Scientist: The target is an elongation factor EF-Tu-like domain-containing protein from Ruania, and the binder is a nanobody.

Target sequence: MFWRKRKAKDSATTTGPTEFTAGSLTVESVFTITGRGTVVAGTVDSGSLAEGQHVTVLRSGQVVVASRIAGVEMFQQRGTVAEAGVQAGLLLEGVHRTMVEPGDVVVG

Starting nanobody: EVQLVESGGGLVQPGGSLRLSCVGSGRIDGLVLWGWYRQAPGQEPEFLARIDLDGSTDYADSVKGRFTISRDLAKSTVYLQMDYLKPEDTAVYYCNAFNLKTKRFAWGQGTQVTVSS

Predicted structure:
């Protein structure tokens, strides 16, 4: 008879692939960086969003465009991953600024 | 809470076909974007396909033309039809769904697909 006092690392209640980071960001603003393209900015709602990640932009639950995150910008931080709660700008590959607007949700 | 359960995996010969199912139960009313991913041992997870409530789909280049995502909203079920399977398709396949109300994903437990002669 054991008991335990074992505190194994519990996963979250959600199961999924190992090292998977899928997250979402609700767009608060859209702008263009000269020479780099369209950036959508907002706060990461859940999970995380990383450079290289395939993402889909939703508007009211409908797909607007699919893209890849080509870069992640965070205020006074360096890195390729934006975690939940962080304000970030996401450079979206092949997306023109007129394709996206505030209120859209980037989901990856 | 939401649960997603995959089924339909198994062993198949190269060139064969399988259809995976992902059944959702619980509080599924916020789910707007359903998808399939896979992960082979020692590799990063790979996006395969997504489908929204209007039936709009998106596919990874690696599976376009061979895999087809579809859904039956009345049954809360999403399918992945996989044709012309190759040994490199061997992986655990996961479905997920994005809840627009909570801004969180739900994930299934995964189903093994093995393509081997």
């Amino acid at each position: 008879m054991f008991w335990r006092k074992r505190k194994a690392k519990d996963s979250a209640t959600t199961t999924g692939p190992t090292e998977f980071t899928a997250g979402s960001l609700t767009v608060e603003s859209v702008f263009t960086i000269t020479g780099r393209g369209t950036v959508v900015a907002g706060t990461v709602d859940s999970g995380s969003l990383a450079e290289g990640q395939h993402v889909t932009v939703l508007r009211s639950g409908q797909v607007v465009v699919a893209s890849r995150i080509a870069g992640v910008e965070m205020f006074q931080q360096r890195g390729t991953v934006a975690e939940a709660g962080v304000q970030a700008g996401l450079l979206l590959e092949g997306v023109h600024r007129t394709m996206v607007e505030p209120g859209d949700v980037v989901v990856g | 809470e939401v649960q997603l359960v995959e089924s339909g995996g198994g062993l198949v010969q190269p060139g064969g076909s399988l259809r995976l199912s992902c059944v959702g139960s619980g509080r599924i009313d916020g789910l707007v974007l359903w998808g399939w991913y896979r992960q082979a041992p020692g590799q990063e997870p790979e996006f395969l396909a997504r489908i929204d409530l209007d039936g709009s789909t998106d596919y990874a280049d690696s599976v376009k033309g061979r895999f087809t995502i579809s859904r039956d909203l009345a049954k809360s079920t999403v399918y992945l039809q996989m044709d012309y399977l190759k040994p490199e398709d061997t992986a655990v396949y996961y479905c997920n769904a994005f809840n627009l109300k909570t801004k969180r994903f739900a994930w299934g437990q995964g189903t093994q697909v093995t393509v081997s002669s």

Numbering runs sequentially along each chain, not by an antibody scheme. How does this design sit?

Colleague: All structures and binding effects here are inferred by computation, not observed. The nanobody lies across several target strands. Leu33 in CDR1 and Phe98 in CDR3 share the target's Leu58 and Val107, while Lys103 and Phe105 extend CDR3's reach. From CDR2, Arg50, Asp52 and Asp58 hydrogen-bond to the target's Thr56, Val63 backbone and His54, respectively. Framework residues, including Pro45 and Trp107, cover the target's Pro17 and Phe20.

Scientist: Take the nanobody substitution Ile28→Thr, in CDR1. What does it do against the incumbent, the best design so far?

Colleague: Ile28 has no lasting contact with the target. The predicted effect is negative, and the variant cannot be placed reliably. Contacts don't explain this, though isoleucine may support the loop's shape.

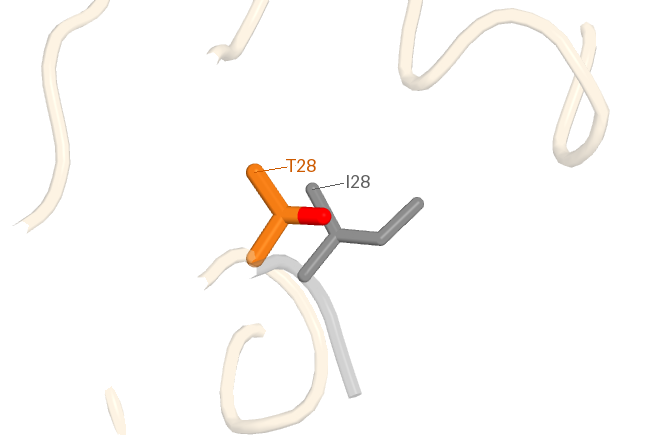
Ile28→Thr, with no target residue near enough to draw; close-ups show old side chains in gray, new ones in orange and target residues in blue. Throughout, dashed lines are the polar contacts of just the one model drawn; the text goes by what most predictions agree on, which may be fewer bonds.

Scientist: What about Leu53→Ile, in CDR2?

Colleague: Leu53 only grazes the target's Gly61 and Gln62. Here the prediction is negative, with no dependable binding arrangement. Isoleucine branches closer to the backbone, which might disturb the loop, but such faint contacts offer little explanation.

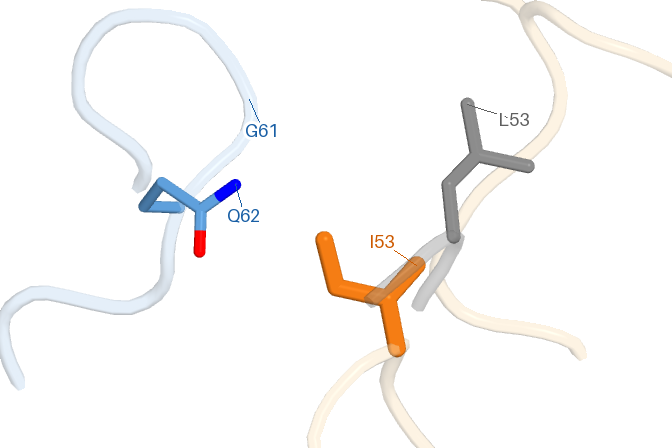
Leu53→Ile beside the target's Gly61 and Gln62.

Scientist: And Asp54→Ser + Leu100→Ile?

Colleague: Asp54, in CDR2, rests against the target's Gln62. Leu100, in CDR3, brushes its Ser60, Gly61 and Val105. The predicted effect is strongly positive, and this variant becomes the incumbent. Ser54 makes no persistent contact, while Ile100 settles against the target's Val105. Better nonpolar fit could be responsible, as could removing a charge from the interface, and neither substitution can take the credit alone.

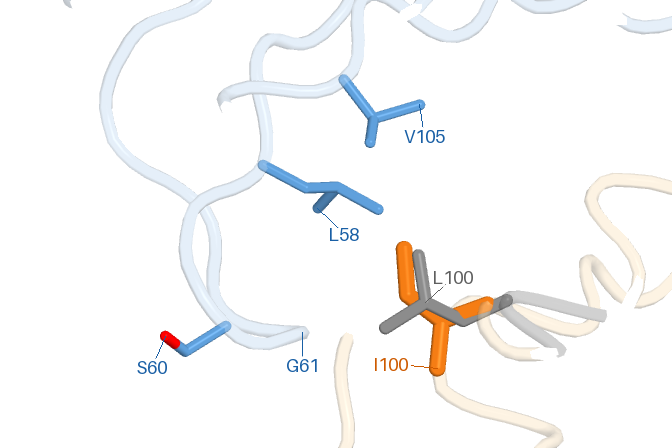
Leu100→Ile with the target's Leu58, Ser60, Gly61 and Val105.

Scientist: How does Asp52→Trp fare in CDR2?

Colleague: Asp52 lies against the target's Val63 and hydrogen-bonds to its backbone. A large negative effect is predicted, and no convincing pose emerges. Tryptophan is far bulkier and cannot accept that hydrogen bond, so crowding and a lost anchor are both plausible.

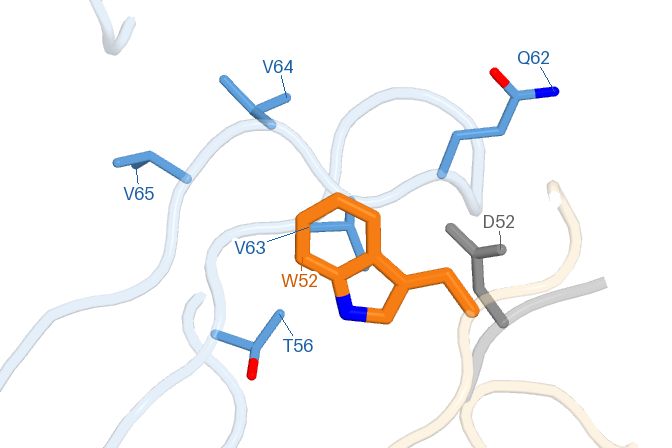
Asp52→Trp laid onto the earlier design's pose, with the target's Thr56, Gln62, Val63, Val64 and Val65.

Scientist: What happens with Phe98→Thr, in CDR3?

Colleague: The ring spans the target's Ser24, Leu58, Val105 and Val107. The predicted effect is strongly negative. Thr98 keeps no regular contact, Val32 leaves the target's Gly61, and Ile100 trades the target's Val105 for Gly61. Lys103 picks up the target's Ser24, but threonine is probably too small and polar to cover this largely hydrophobic patch.

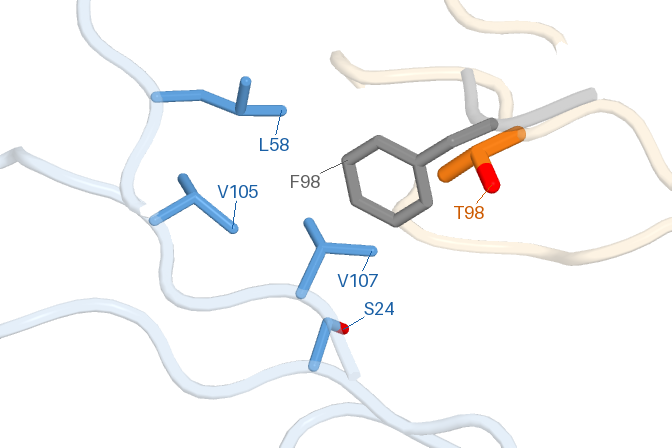
Phe98→Thr with the target's Ser24, Leu58, Val105 and Val107.

Scientist: Consider Val32→Leu, in CDR1.

Colleague: Val32 sits against the target's Gly61. This one is predicted to be negative. Leucine keeps that contact, Leu33 gains the target's Thr56, and Lys103 hydrogen-bonds to its Thr26. However, Ile100 loses the target's Val105, so the longer side chain may nudge the neighboring loops out of their fit.

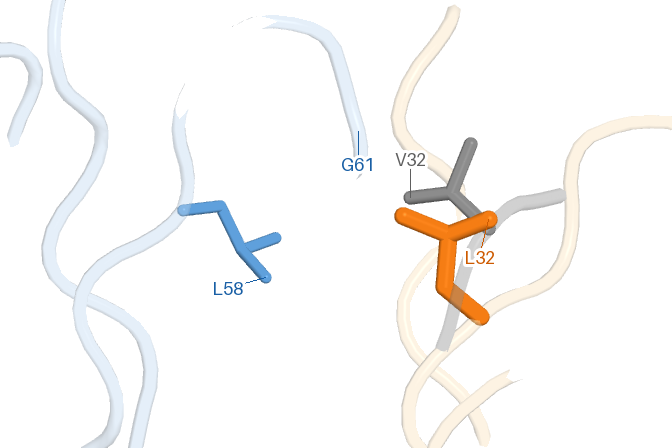
Val32→Leu near the target's Leu58 and Gly61.

Scientist: What does Asp52→Leu do?

Colleague: The incumbent still has aspartate there, touching the target's Val63 and bonding to its backbone. The predicted effect is negative by a wide margin, leaving the pose uncertain. Leucine is much nearer aspartate's size than tryptophan is, which suggests that losing the polar group matters as well as bulk.

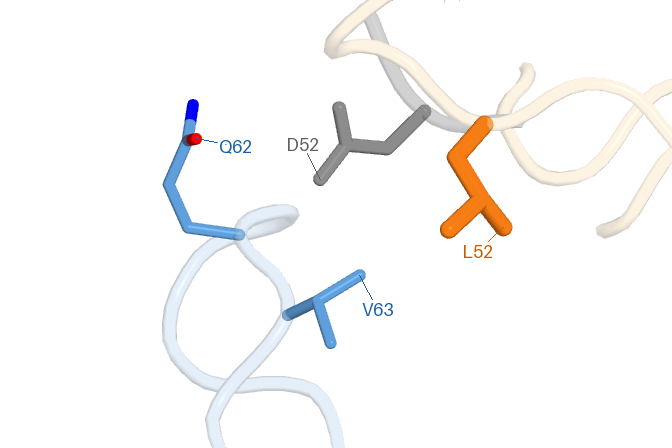
Asp52→Leu beside the target's Gln62 and Val63.

Scientist: How about Asp58→Asn + Ile100→Val?

Colleague: Asp58, in CDR2, now hydrogen-bonds to the target's His54 and Thr56, and Ile100 touches its Val105. Together they have a negative predicted effect. Asn58 merely skims His54, and Val100 only grazes the target's Leu58 and Gly61. Val32 and Lys103 also lose nonpolar contacts, although Leu33 and Lys103 find other partners. A neutral amide may be a poorer hydrogen-bond acceptor here, and valine may be too short, but their shares can't be separated.

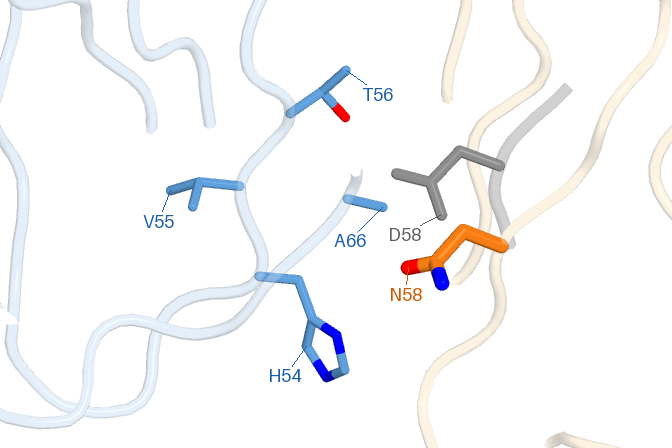
Asp58→Asn with the target's His54, Val55, Thr56 and Ala66.

Scientist: And Leu33→Asn, in CDR1?

Colleague: Leu33 nestles against the target's Leu58 and Val107. The prediction is sharply negative, and the nanobody finds no trustworthy placement. Asparagine is similar in size, but burying its amide against those hydrocarbon side chains would probably cost it water without supplying hydrogen-bond partners.

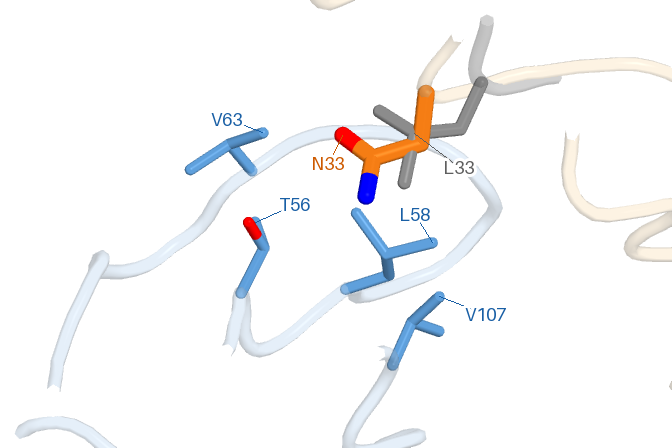
Leu33→Asn with the target's Thr56, Leu58, Val63 and Val107.

Scientist: What comes of Phe105→Tyr, in CDR3?

Colleague: Phe105 lies over the target's Ala22, Gly23 and Val107. Its replacement has a negative predicted effect. Tyrosine keeps Ala22 and hydrogen-bonds to the target's Gly108 backbone, but gives up Gly23 and Val107. Framework Phe47 also loses the target's His54. Accommodating the hydroxyl may pull the ring from a better seat, so an added hydrogen bond need not be a gain.

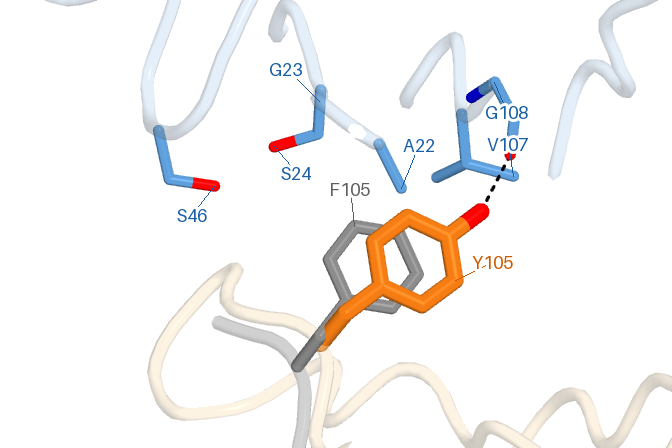
Phe105→Tyr with the target's Ala22, Gly23, Val107 and Gly108.

Scientist: What about Asp52→Val + Asp58→Asn?

Colleague: These CDR2 aspartates hydrogen-bond to the target, Asp52 to the Val63 backbone and Asp58 to His54 and Thr56. The predicted effect is negative. The pose shifts, with Val52 still touching Val63 but lacking the bond, and Asn58 disengaged. Val32 and Phe47 lose their contacts, while Leu33 and Lys103 gain some. Losing polar anchors probably lets the nanobody slide. Compact valine may be easier to accommodate than leucine or tryptophan, though the pairing clouds that comparison.

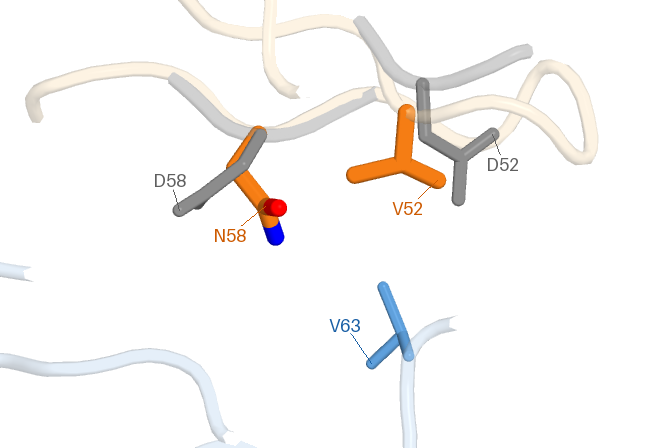
Asp52→Val + Asp58→Asn near the target's Val63, with the old binder laid onto the new pose.

Scientist: How does Tyr59→Gln compare, in CDR2?

Colleague: Tyr59 has only a glancing contact with the target's His54. The predicted effect is essentially neutral, so the incumbent stays. Glutamine touches His54 just as lightly, suggesting that the ring contributes little to the interface.

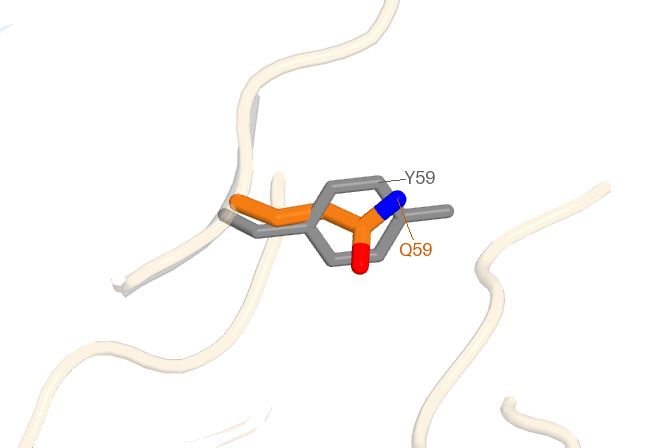
Tyr59→Gln, with no target residue close enough to be drawn.

Scientist: And Arg50→Tyr, also in CDR2?

Colleague: Arg50 lies along the target's Thr56 and hydrogen-bonds to it. The prediction comes out negative. Tyr50 touches the target's Thr56 and Val63 without that bond, and framework Tyr37 loses its bond to the target's Gly108 backbone. Asp52 gains the target's Gln62, and Leu53 forms a backbone hydrogen bond with its Gly61, but these apparently don't compensate. Arginine's flexible, hydrogen-donating side chain may suit this spot better than a rigid ring.

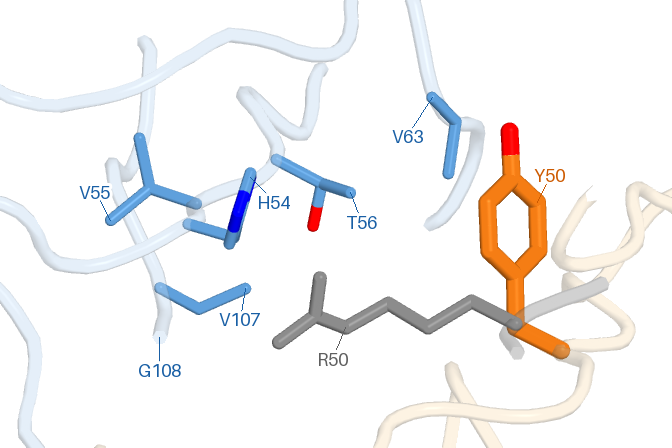
Arg50→Tyr with the target's His54, Thr56, Val63, Val107 and Gly108.

Scientist: What does Trp34→Phe do in CDR1?

Colleague: Trp34 makes no sustained contact with the target. The predicted effect is positive, and the variant takes over as incumbent. Phe34 doesn't engage the target either, so contacts give no explanation. The smaller ring might change the nanobody's internal packing and help position neighboring Leu33.

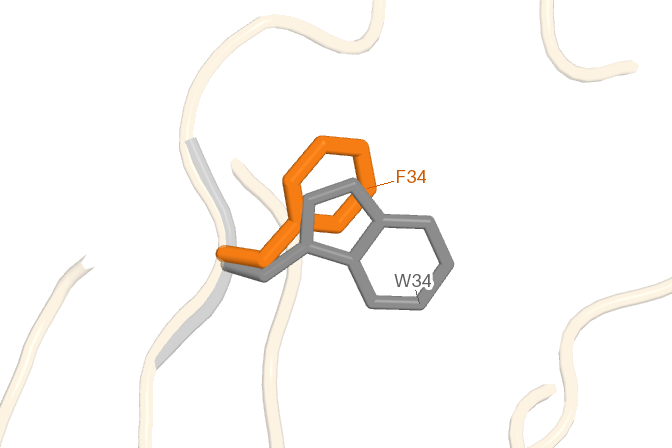
Trp34→Phe, with no target residue within drawing range.

Scientist: Consider Leu33→Asn + Lys103→Gly.

Colleague: Leu33 meets the target's Leu58 and Val107. Lys103, in CDR3, rests against the target's Asp45 and Val105, and its backbone hydrogen-bonds to the target's Ser46. The predicted effect is heavily negative, with no credible pose. Glycine removes a side chain and may loosen the loop, but Leu33→Asn was already very damaging alone, so this says little about Lys103.

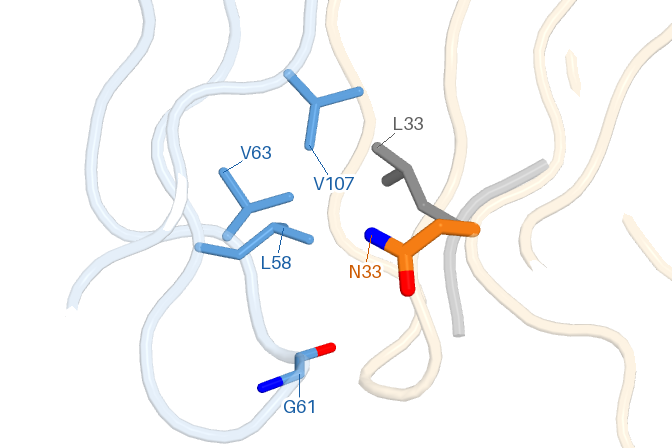
Leu33→Asn laid onto the earlier design's pose, with the target's Leu58, Gly61, Val63 and Val107.

Scientist: How about Leu33→Tyr + Phe105→Glu?

Colleague: Both original residues touch the target's Val107, with Leu33 also reaching its Leu58, and Phe105 its Ala22 and Gly23. A large negative effect is predicted, and the binding arrangement is unresolved. Tyrosine could crowd the patch, while glutamate brings a charge to a nonpolar surface. Either or both could be responsible.

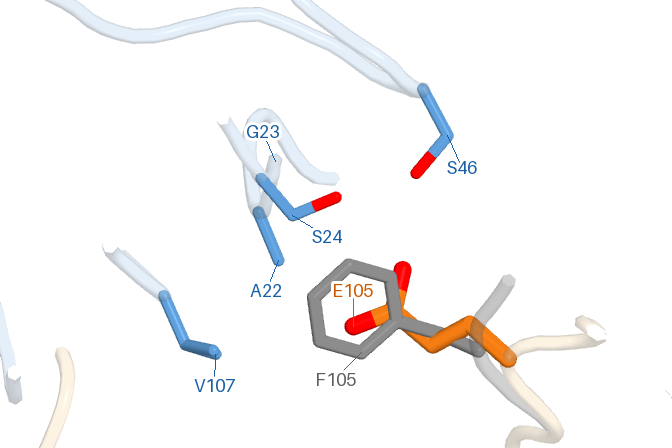
Phe105→Glu laid onto the earlier design's pose, with the target's Ala22, Gly23, Ser24 and Val107.

Scientist: What happens with Ser56→Thr, in CDR2?

Colleague: Ser56 makes only faint contact with the target's Val63. The predicted effect is positive, giving a new incumbent. The nanobody's Thr56 now sits against Val63, probably because the added methyl group fills a small gap while the hydroxyl is retained.

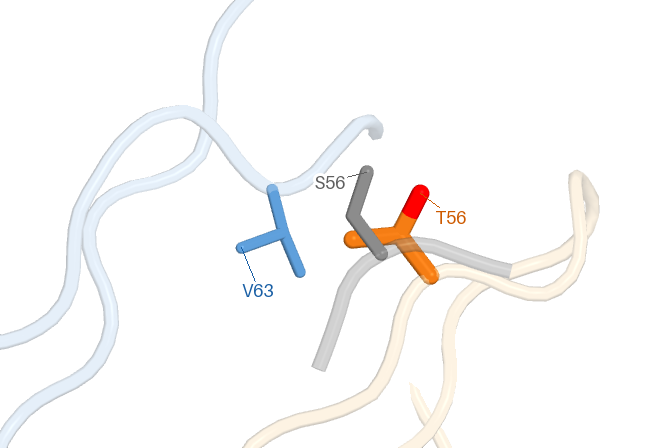
Ser56→Thr beside the target's Val63.

Scientist: Which design is best overall?

Colleague: That incumbent, carrying Trp34→Phe + Asp54→Ser + Ser56→Thr + Leu100→Ile. Its predicted binding is far better than the starting design's, and its interface is modelled with confidence.

Final nanobody: EVQLVESGGGLVQPGGSLRLSCVGSGRIDGLVLFGWYRQAPGQEPEFLARIDLSGTTDYADSVKGRFTISRDLAKSTVYLQMDYLKPEDTAVYYCNAFNIKTKRFAWGQGTQVTVSS

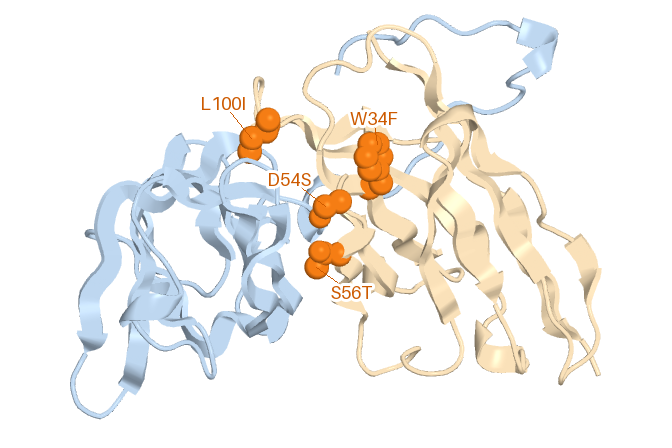
The whole final complex, with the target in pale blue, the binder in pale orange and side chains that differ from the start as orange spheres.

Scientist: So what does this target want from a binder?

Colleague: The predictions favor hydrophobic cover over the target's Leu58, Val105 and Val107. On the nanobody, that means leucine at 33 and phenylalanine at 98, flanked by compact valine at 32 and phenylalanine at 105. Isoleucine at 100 also fits, though it arrived together with serine at 54.

Beside that patch, they favor polar anchors: Arg50 to the target's Thr56 and Gly108 backbone, Asp52 to its Val63 backbone and, on evidence from paired substitutions only, Asp58 to its His54 and Thr56. Threonine at nanobody position 56 adds contact with the target's Val63. Phe34, Ile28 and Leu53 are preferred despite little or no target contact, while position 59 tolerates glutamine.

What the predictions discourage is putting polar side chains on the hydrophobic patch, replacing the anchors with nonpolar or aromatic residues, and giving up a close fit for extra bulk or one more hydrogen bond.